The starting design is a helical minibinder of 69 residues, set against subunit G of carbon monoxide dehydrogenase from Lapillicoccus. All structures and shifts in binding described here come from computation, not experiment.

Target sequence: MAAVVRRTVDAPVDRVWATVTDFAGYGRWIPLTRMRTDPGEPRVGWQFGGFTGLGPVGFLDSMLVTVWEPPADGVSRATFSVRKTGYVLAGWADVVLEPRDAGTRTQLTWTEEIVPRPVAVGRLLAAVADPLTERLFGRAVDAMAAEAAQAGRPA

Starting design: SSIEILLKAFGLSPDSKDAFEKALDLLEKIQDSGGNDSPEAKEAIKELEKLEKENGPKFVDFVLQFPFF

Predicted complex (target, then binder):
Amino acid sequence: MAAVVRRTVDAPVDRVWATVTDFAGYGRWIPLTRMRTDPGEPRVGWQFGGFTGLGPVGFLDSMLVTVWEPPADGVSRATFSVRKTGYVLAGWADVVLEPRDAGTRTQLTWTEEIVPRPVAVGRLLAAVADPLTERLFGRAVDAMAAEAAQAGRPA
Amino acid sequence: SSIEILLKAFGLSPDSKDAFEKALDLLEKIQDSGGNDSPEAKEAIKELEKLEKENGPKFVDFVLQFPFF
């Protein structure tokens, strides 16, 4: 069962895009997590991951970019998608940015389904867990949105 | 009850429900501090390590597997 977060962000699409695609910096929004990425710029086939851990306990959450459609001219609709490729977590995420108010704001729609493997069992567990997992996920998206909005503000 | 079902499915005691809810609060504190290195995050990490000692490493493995992406 997929979780969806929708927010209207007080920033143009290119600013929101730059924030939500800063994969190397995701550790500032995801607790106990250190990020690594492929070299170069993201594109379809580009990989990144996070190691989430506490002391000797942890796991690698790996992602593969499956859709990469950055904004043209900084104010067009933009989207990216990822698929989880690690051994612990399965799933996917779709992020869609749509211009609003003559390009001064962005409608951010973040949809994801994340389940522990094996997937058949993990989907049953995720259906029970979804309200709890949305708790941290929604807060991370809120922090991204706030950061994007602040970056465009006069001092 | 949902937490108790998940704990049982992961081979943990349902008595760990209060510890799990506390662990989520601590993860939110780390999240709000903007990373793992702030004084607030370090304090929360110490409390999580205490919960691991009290509840076992399987408990922390369960906590860490909730999606955070």
């Amino acid at each position: 069962m997929a979780a969806v977060v929708r927010r209207t962000v007080d920033a143009p699409v290119d600013r929101v895009w730059a924030t939500v695609t800063d994969f190397a910096g995701y550790g500032r929004w995801i607790p106990l997590t250190r990020m690594r990425t492929d070299p170069g710029e993201p594109r379809v086939g580009w990989q990144f991951g996070g190691f989430t851990g506490l002391g000797p306990v942890g796991f690698l959450d790996s992602m593969l970019v499956t859709v990469w459609e950055p904004p043209a001219d900084g104010v067009s609709r933009a989207t990216f998608s990822v698929r989880k490729t690690g051994y612990v977590l399965a799933g996917w995420a779709d992020v869609v940015l749509e211009p609003r108010d003559a390009g001064t704001r962005t409608q951010l729609t973040w949809t994801e389904e994340i389940v522990p493997r094996p997937v058949a069992v993990g989907r049953l567990l995720a259906a029970v867990a979804d309200p709890l997992t949305e708790r941290l996920f929604g807060r991370a998206v809120d922090a991204m949105a706030a950061e994007a909005a602040q970056a465009g503000r006069p001092a | 009850s949902s937490i108790e079902i998940l704990l049982k499915a992961f081979g943990l005691s349902p008595d760990s429900k209060d510890a799990f809810e506390k662990a989520l609060d601590l993860l939110e504190k780390i999240q709000d501090s903007g990373g793992n290195d702030s004084p607030e995050a370090k304090e929360a990490i110490k409390e999580l390590e205490k919960l691991e000692k009290e509840n076992g490493p399987k408990f922390v493995d369960f906590v860490l597997q909730f999606p955070f992406f």

The binder's first helix rests on target Leu125, Val128, Ala129 and Leu132. Its second covers target Pro31, Leu32 and Leu136 and pairs acidic side chains with target Arg135 and Arg139. The third and fourth helices meet a hydrophobic strand surface around target Leu54, Val57 and Phe59. This design is the first baseline, and a variant replaces the baseline only by improving on it.

## Variant 1

Leu6 to Asp, Leu27 to Asn, Glu28 to Ser and Pro67 to Arg together send computed binding sharply down. In the baseline, Leu6 lies against target Leu125 and Val128, Leu27 covers target Pro31 and Leu32, and Glu28 pairs with target Arg135. The variant cannot be placed reliably, but polar groups probably suit those hydrophobic patches poorly.

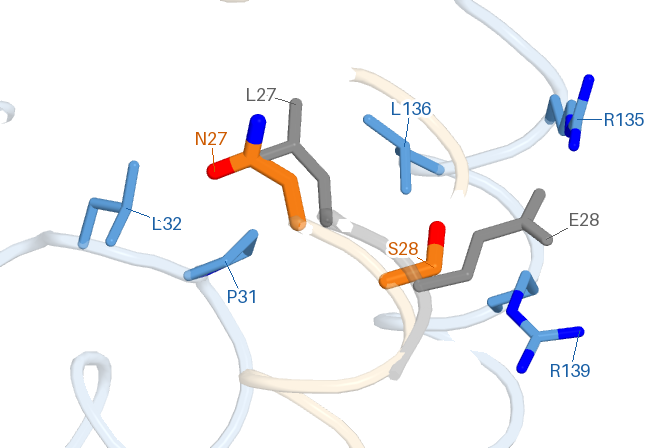
Leu27 to Asn and Glu28 to Ser, overlaid on the baseline pose, with old side chains gray, new ones orange and target residues, including Pro31, Leu32 and Arg135, blue. Throughout, dashed lines are the polar contacts of just the one model drawn; the text follows the consensus of the predictions, so the two can differ.

## Variant 2

Changing Asp25 to Phe, Ile45 to Phe, Leu64 to Asn and Phe66 to Val is predicted to destabilize the complex greatly. Its pose is uncertain. Phenylalanine cannot keep Asp25's salt bridge to target Arg135, and the fourth helix gives up hydrophobic surface that faced target Val57, Phe59 and Thr133; either loss could contribute.

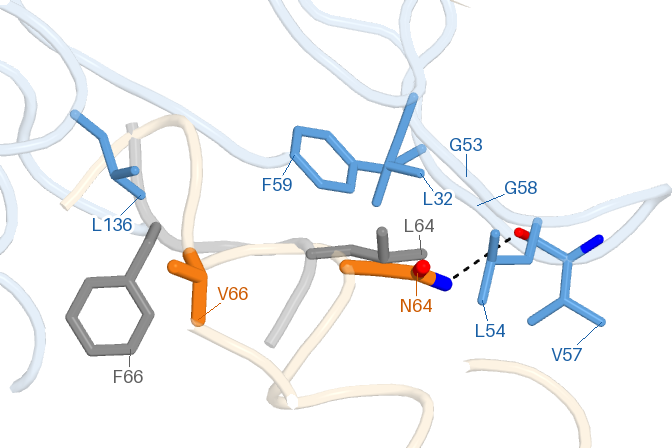
Leu64 to Asn and Phe66 to Val, with target Val57, Phe59 and Leu136.

## Variant 3

With Phe66 to Ile and Pro67 to Arg, the design is expected to be a weaker binder. Phe66 sits against target Ala129 and Thr133, while Pro67, in the terminal loop, has no consistent partner. No dependable pose emerges, so loss of the ring's broad surface or of proline's rigidity remains a tentative explanation.

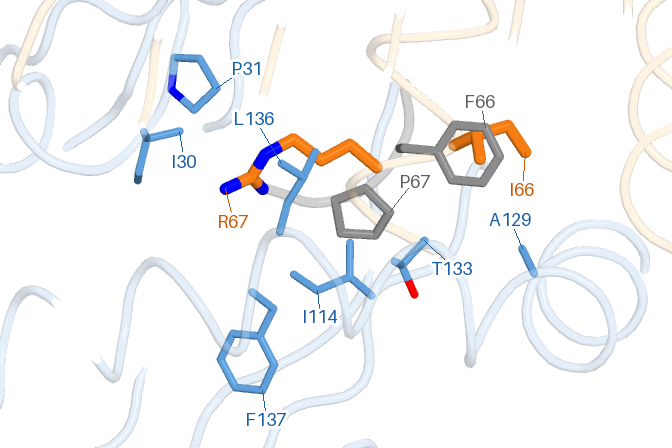
Phe66 to Ile and Pro67 to Arg, overlaid on the baseline pose near target Pro31, Ala129 and Thr133.

## Variant 4

Leu27 to Ala, Glu28 to Gln, Gly35 to Gln and Asp61 to Glu are jointly predicted to be strongly deleterious. The new contacts are unresolved. Alanine presumably leaves a gap over target Pro31, Leu32 and Leu136, and Gln28 lacks the charge that attracted target Arg135.

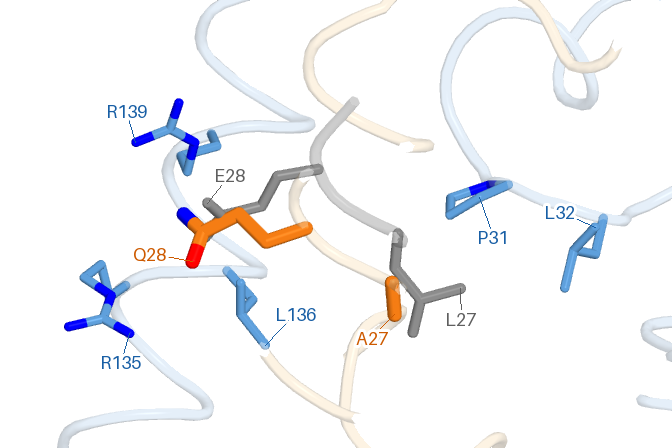
Leu27 to Ala and Glu28 to Gln, beside target Pro31, Leu32 and Arg135.

## Variant 5

Changing Glu52 to Leu and Pro67 to Glu brings computed binding down. Glu52, in the third helix, only grazes target Leu54 and Val57, and Pro67 makes no lasting contact. With the variant's placement also unsettled, the contacts do not explain the result.

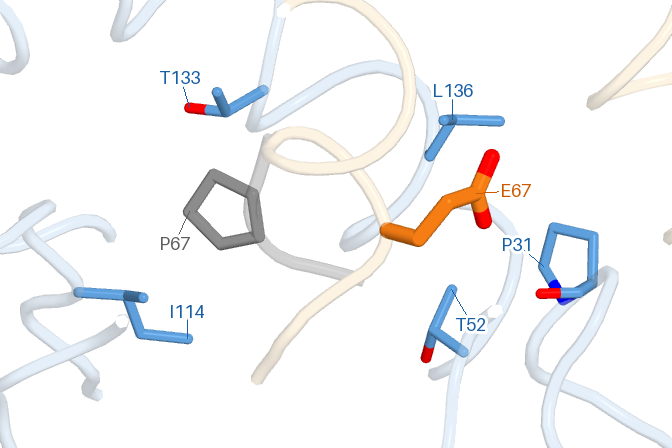
Pro67 to Glu, overlaid on the baseline pose near target Pro31, Thr52 and Leu136.

## Variant 6

Binder Ile30 to Val with Phe68 to Leu is predicted to destabilize the complex. Val30 still meets target Pro31 but falls short of target Leu32. Leu68 merely brushes the target's Ile30 and loses target Thr52. New contacts elsewhere, including binder Phe20 with target Leu132, apparently do not compensate.

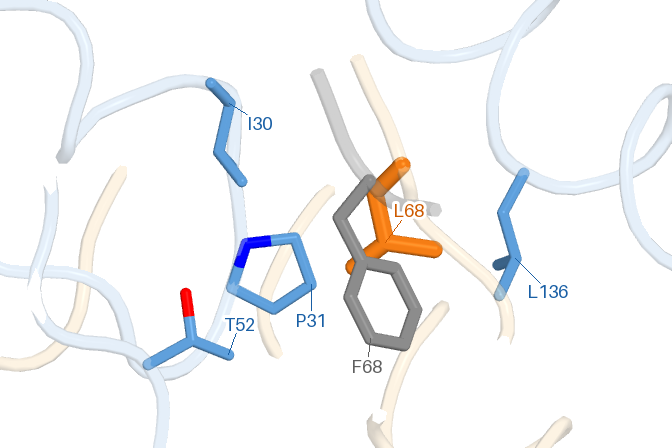
Phe68 to Leu, with target Ile30, Pro31 and Thr52.

## Variant 7

Leu6 to Arg, Glu28 to Lys, Gly34 to Asp and Asn36 to Thr give what is expected to be a much weaker binder. Although no pose is trustworthy, Arg6 would bring charge to the hydrophobic patch at target Val128, and Lys28 could repel target Arg135 and Arg139. Asn36's hydrogen bond to the backbone of target Leu32 is also at risk.

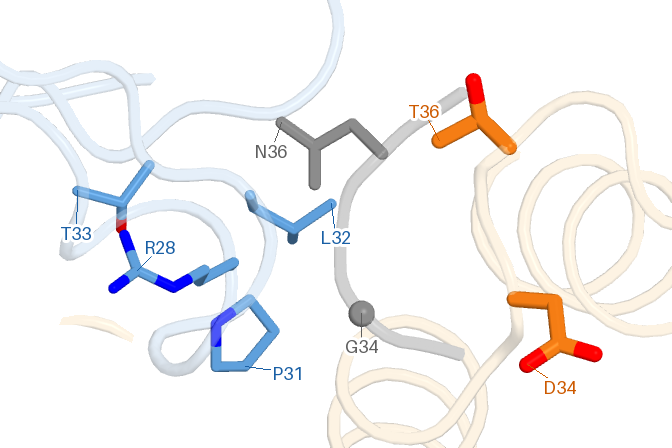
Gly34 to Asp and Asn36 to Thr, overlaid on the baseline pose near target Arg28 and Leu32.

## Variant 8

Gln31 to Phe with Gly35 to Gln is predicted to be deleterious. Gln31, in the second helix, hydrogen-bonds to target Arg139 and the backbone of target Trp29 and Leu136. The new arrangement is unclear: a rigid ring may fit this site badly, or the following loop may need glycine's flexibility.

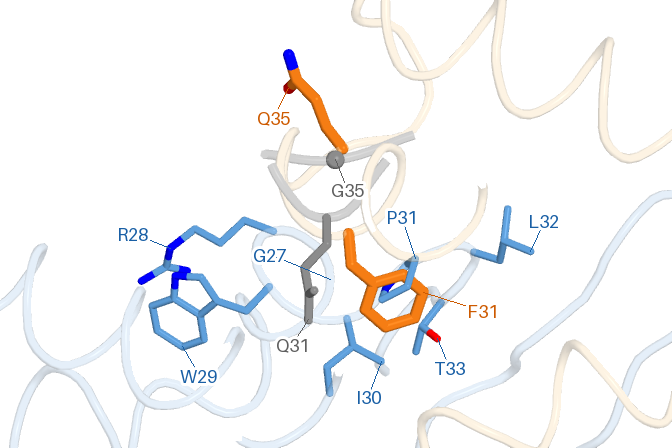
Gln31 to Phe and Gly35 to Gln, overlaid on the baseline pose near target Arg28, Trp29 and Pro31.

## Variant 9

Changing Gln65 to Tyr and Phe68 to Ala brings computed binding up. Where Gln65 lay on target Phe59 and Val88, the tyrosine reaches target Leu89, Pro116, Ala129 and Thr133. Ala68 gives up the contacts with target Ile30 and Thr52, and binder Pro67 settles on target Pro31. The gain may reflect repacking of the binder's whole C-terminal end. Both changes enter the baseline.

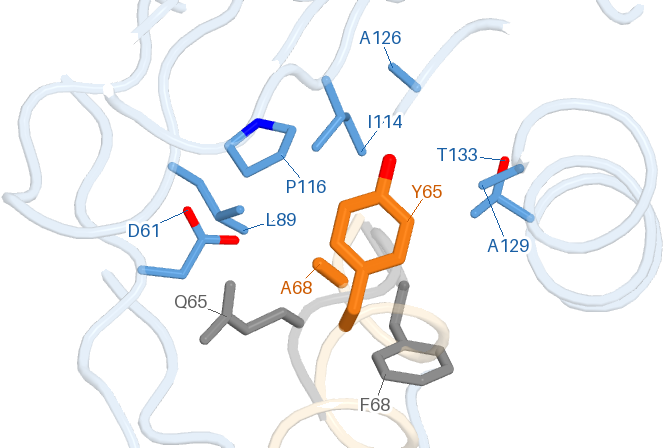
Gln65 to Tyr and Phe68 to Ala, among target Leu89, Ile114, Pro116 and Thr133.

## Variant 10

Gly35 to Gln and Leu64 to His are predicted to destabilize the complex severely. His64 meets target Gly53 and Leu54 but loses leucine's hold on target Val57 and Phe59, which probably prefer a nonpolar partner. Gln35 finds no stable contact, and nearby binder Ile30 and Asn36 both release target Leu32.

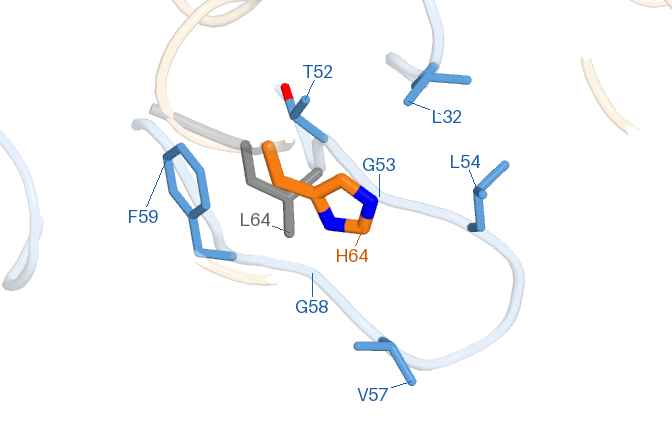
Leu64 to His, with target Gly53, Leu54, Val57 and Phe59.

## Variant 11

Gln31 to Leu with Asp61 to Phe is predicted to be neutral. Leu31 trades glutamine's hydrogen bonds for packing against target Pro31, Arg139 and Ala140. Phe61 covers target Val57 and Phe59, a surface the aspartate scarcely reached, while binder Tyr65 loses target Ala129. Gains and losses may cancel, and the baseline stands.

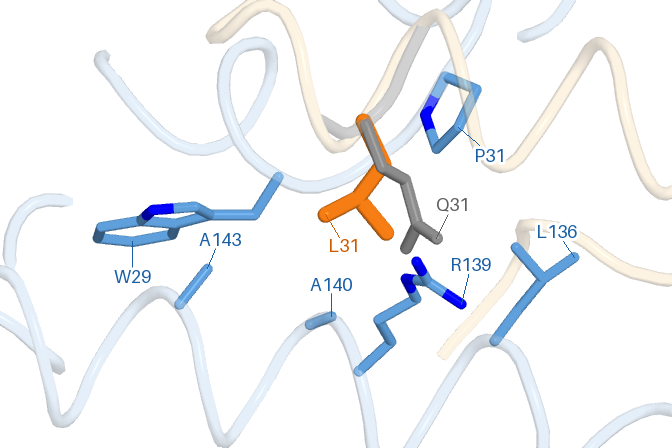
Gln31 to Leu, near target Pro31, Arg139 and Ala140.

## Variant 12

With Asp25 to Trp and Tyr65 to Asn, computed binding goes down steeply. The variant has no well-defined pose. Tryptophan cannot form the salt bridge to target Arg135, and a small, polar asparagine is unlikely to cover target Leu89 and Pro116 as tyrosine does.

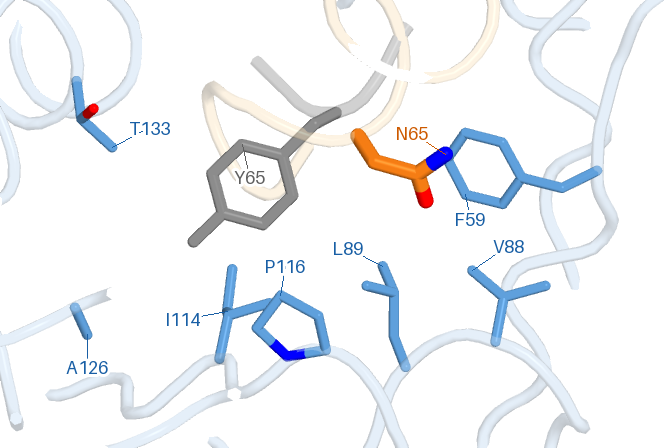
Tyr65 to Asn, with target Leu89, Pro116 and Thr133.

## Variant 13

Binder Asp61 to Phe and Tyr65 to Leu are predicted to stabilize the complex. Phe61 now spreads over target Val57, Phe59 and Val88, and Leu65 leaves the tyrosine's site for target Phe59. One helical turn apart, they plausibly form a continuous hydrophobic face against the strand. Binder Ala9 also gains target Leu125, and binder Leu24 gains target Arg135. Both changes are carried forward.

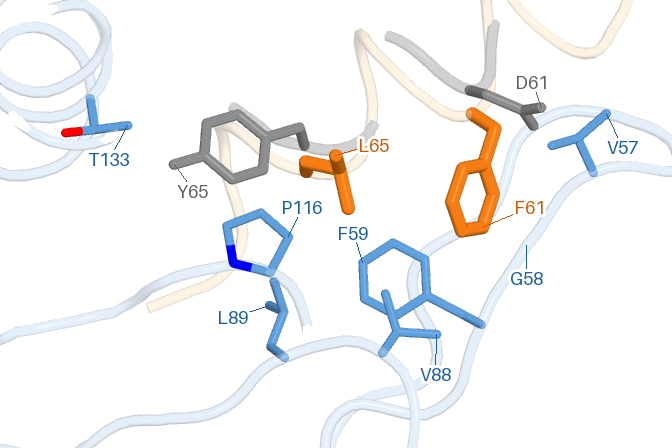
Asp61 to Phe and Tyr65 to Leu, beside target Val57, Phe59 and Val88.

## Variant 14

Combining Ala9 to Leu, Leu27 to Phe, Leu65 to Ala and Pro67 to Glu is predicted to be highly deleterious. The first three positions keep their partners, so the contacts explain the drop only partly. Position 67 loses target Leu136, and binder Phe69 parts from target Trp110, suggesting a disturbed terminal loop.

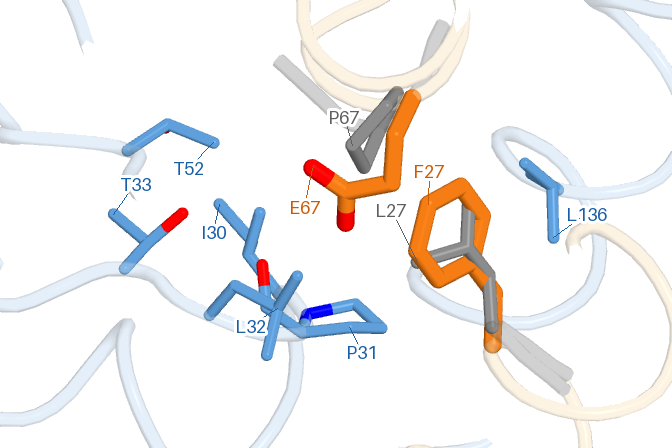
Leu27 to Phe and Pro67 to Glu, with target Pro31, Leu32 and Leu136.

## Variant 15

Gly34 to Trp and Phe69 to Trp leave computed binding essentially unchanged. Trp34 reaches target Ala143, Ala146 and Glu147, though binder Asn36 loses target Leu32. Trp69 leaves phenylalanine's hydrophobic site around target Trp110, Phe137 and Met144 for target Ile114 and Pro116. This looks like an even exchange, and neither change is kept.

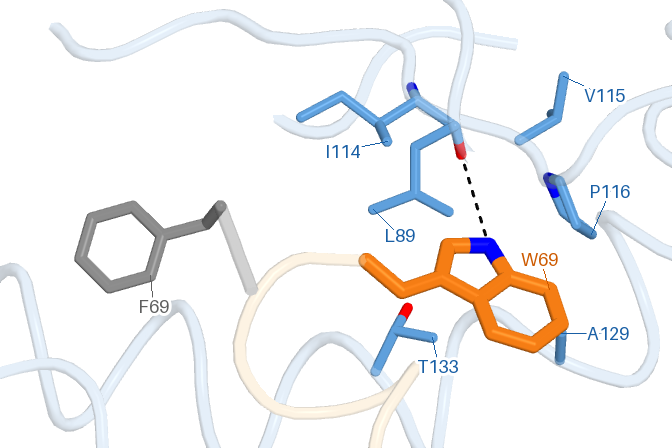
Phe69 to Trp, with the baseline overlaid on the new pose near target Ile114, Pro116 and Thr133.

## Variant 16

A design carrying Leu6 to Gln, Leu24 to Ile, Asp25 to Asn and Phe66 to Leu is expected to be a far weaker binder. Gln6 hydrogen-bonds to the backbone of target Val128 but loses target Ala129. Ile24 withdraws from target Arg135, to which Asn25 offers a hydrogen bond in place of a salt bridge. Leu66 loses target Leu132 and only skims target Thr133. The grip along this target helix seems to loosen throughout.

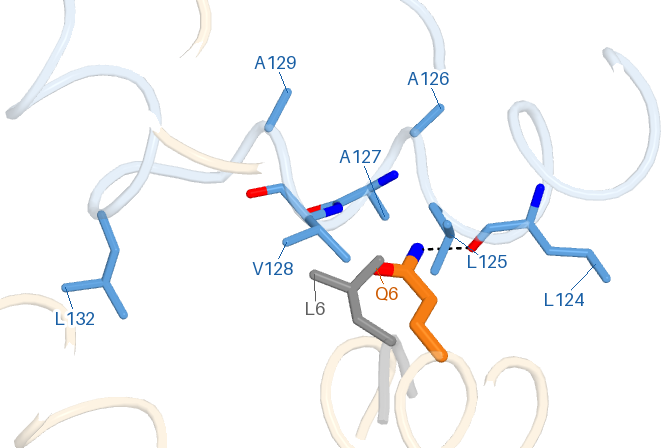
Leu6 to Gln, beside target Leu125, Val128 and Ala129.

## Variant 17

Gln31 to Leu, Leu48 to Met, Glu52 to Arg and Val60 to Met are together predicted to be beneficial. Leu31 replaces hydrogen bonding with packing among target Trp29, Pro31, Arg139 and Ala140. Arg52 lies along target Leu54 and Pro56, which glutamate hardly reached. Met48 keeps target Leu54 but loses target Leu32, and Met60 retains target Leu54 and Val57. Longer, flexible side chains may cover this ridge better, though no single change can be credited. All four are kept.

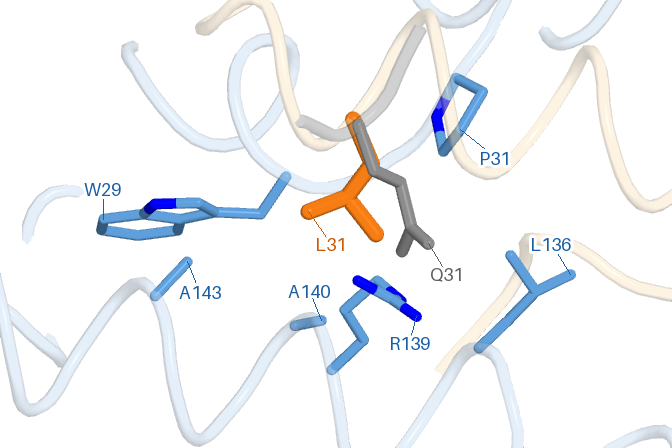
Gln31 to Leu, among target Trp29, Pro31, Arg139 and Ala140.

## The resulting interface

Variant 17 is the best design overall and is expected to be a much stronger binder than the start. It carries Leu31, Met48, Arg52, Met60, Phe61, Leu65 and Ala68.

Final design: SSIEILLKAFGLSPDSKDAFEKALDLLEKILDSGGNDSPEAKEAIKEMEKLRKENGPKFMFFVLLFPAF

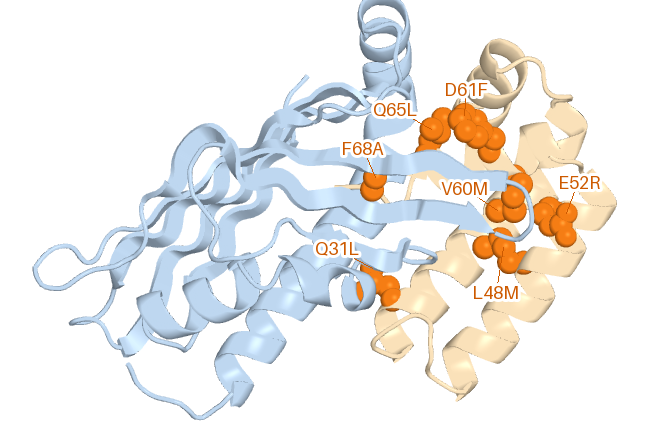
The final complex, with the target pale blue, the binder pale orange and side chains that differ from the start as orange spheres.

The predictions favor a broad hydrophobic face with an acidic edge. Binder Leu6 and Phe66 cover the target helix from Leu125 to Thr133, while binder Leu27, Ile30 and Leu31 surround target Pro31, with binder Asn36 hydrogen-bonding to the adjacent target backbone. Sizable nonpolar side chains at binder positions 48, 60, 61, 64 and 65 suit the surface of target Leu54, Val57 and Phe59. Binder Phe69 occupies the site at target Trp110 and Phe137, and acids at binder positions 25, 28 and 32 complement target Arg135 and Arg139.

Because the changes come in groups, rules for single positions remain inferences. The predictions disfavor polar or charged residues at binder positions 6, 27 and 64, removal of the acids at 25 and 28, smaller aliphatic residues at 66, glutamine at 35 and replacement of Pro67. They favor preserving these features while extending hydrophobic coverage of the target's strands.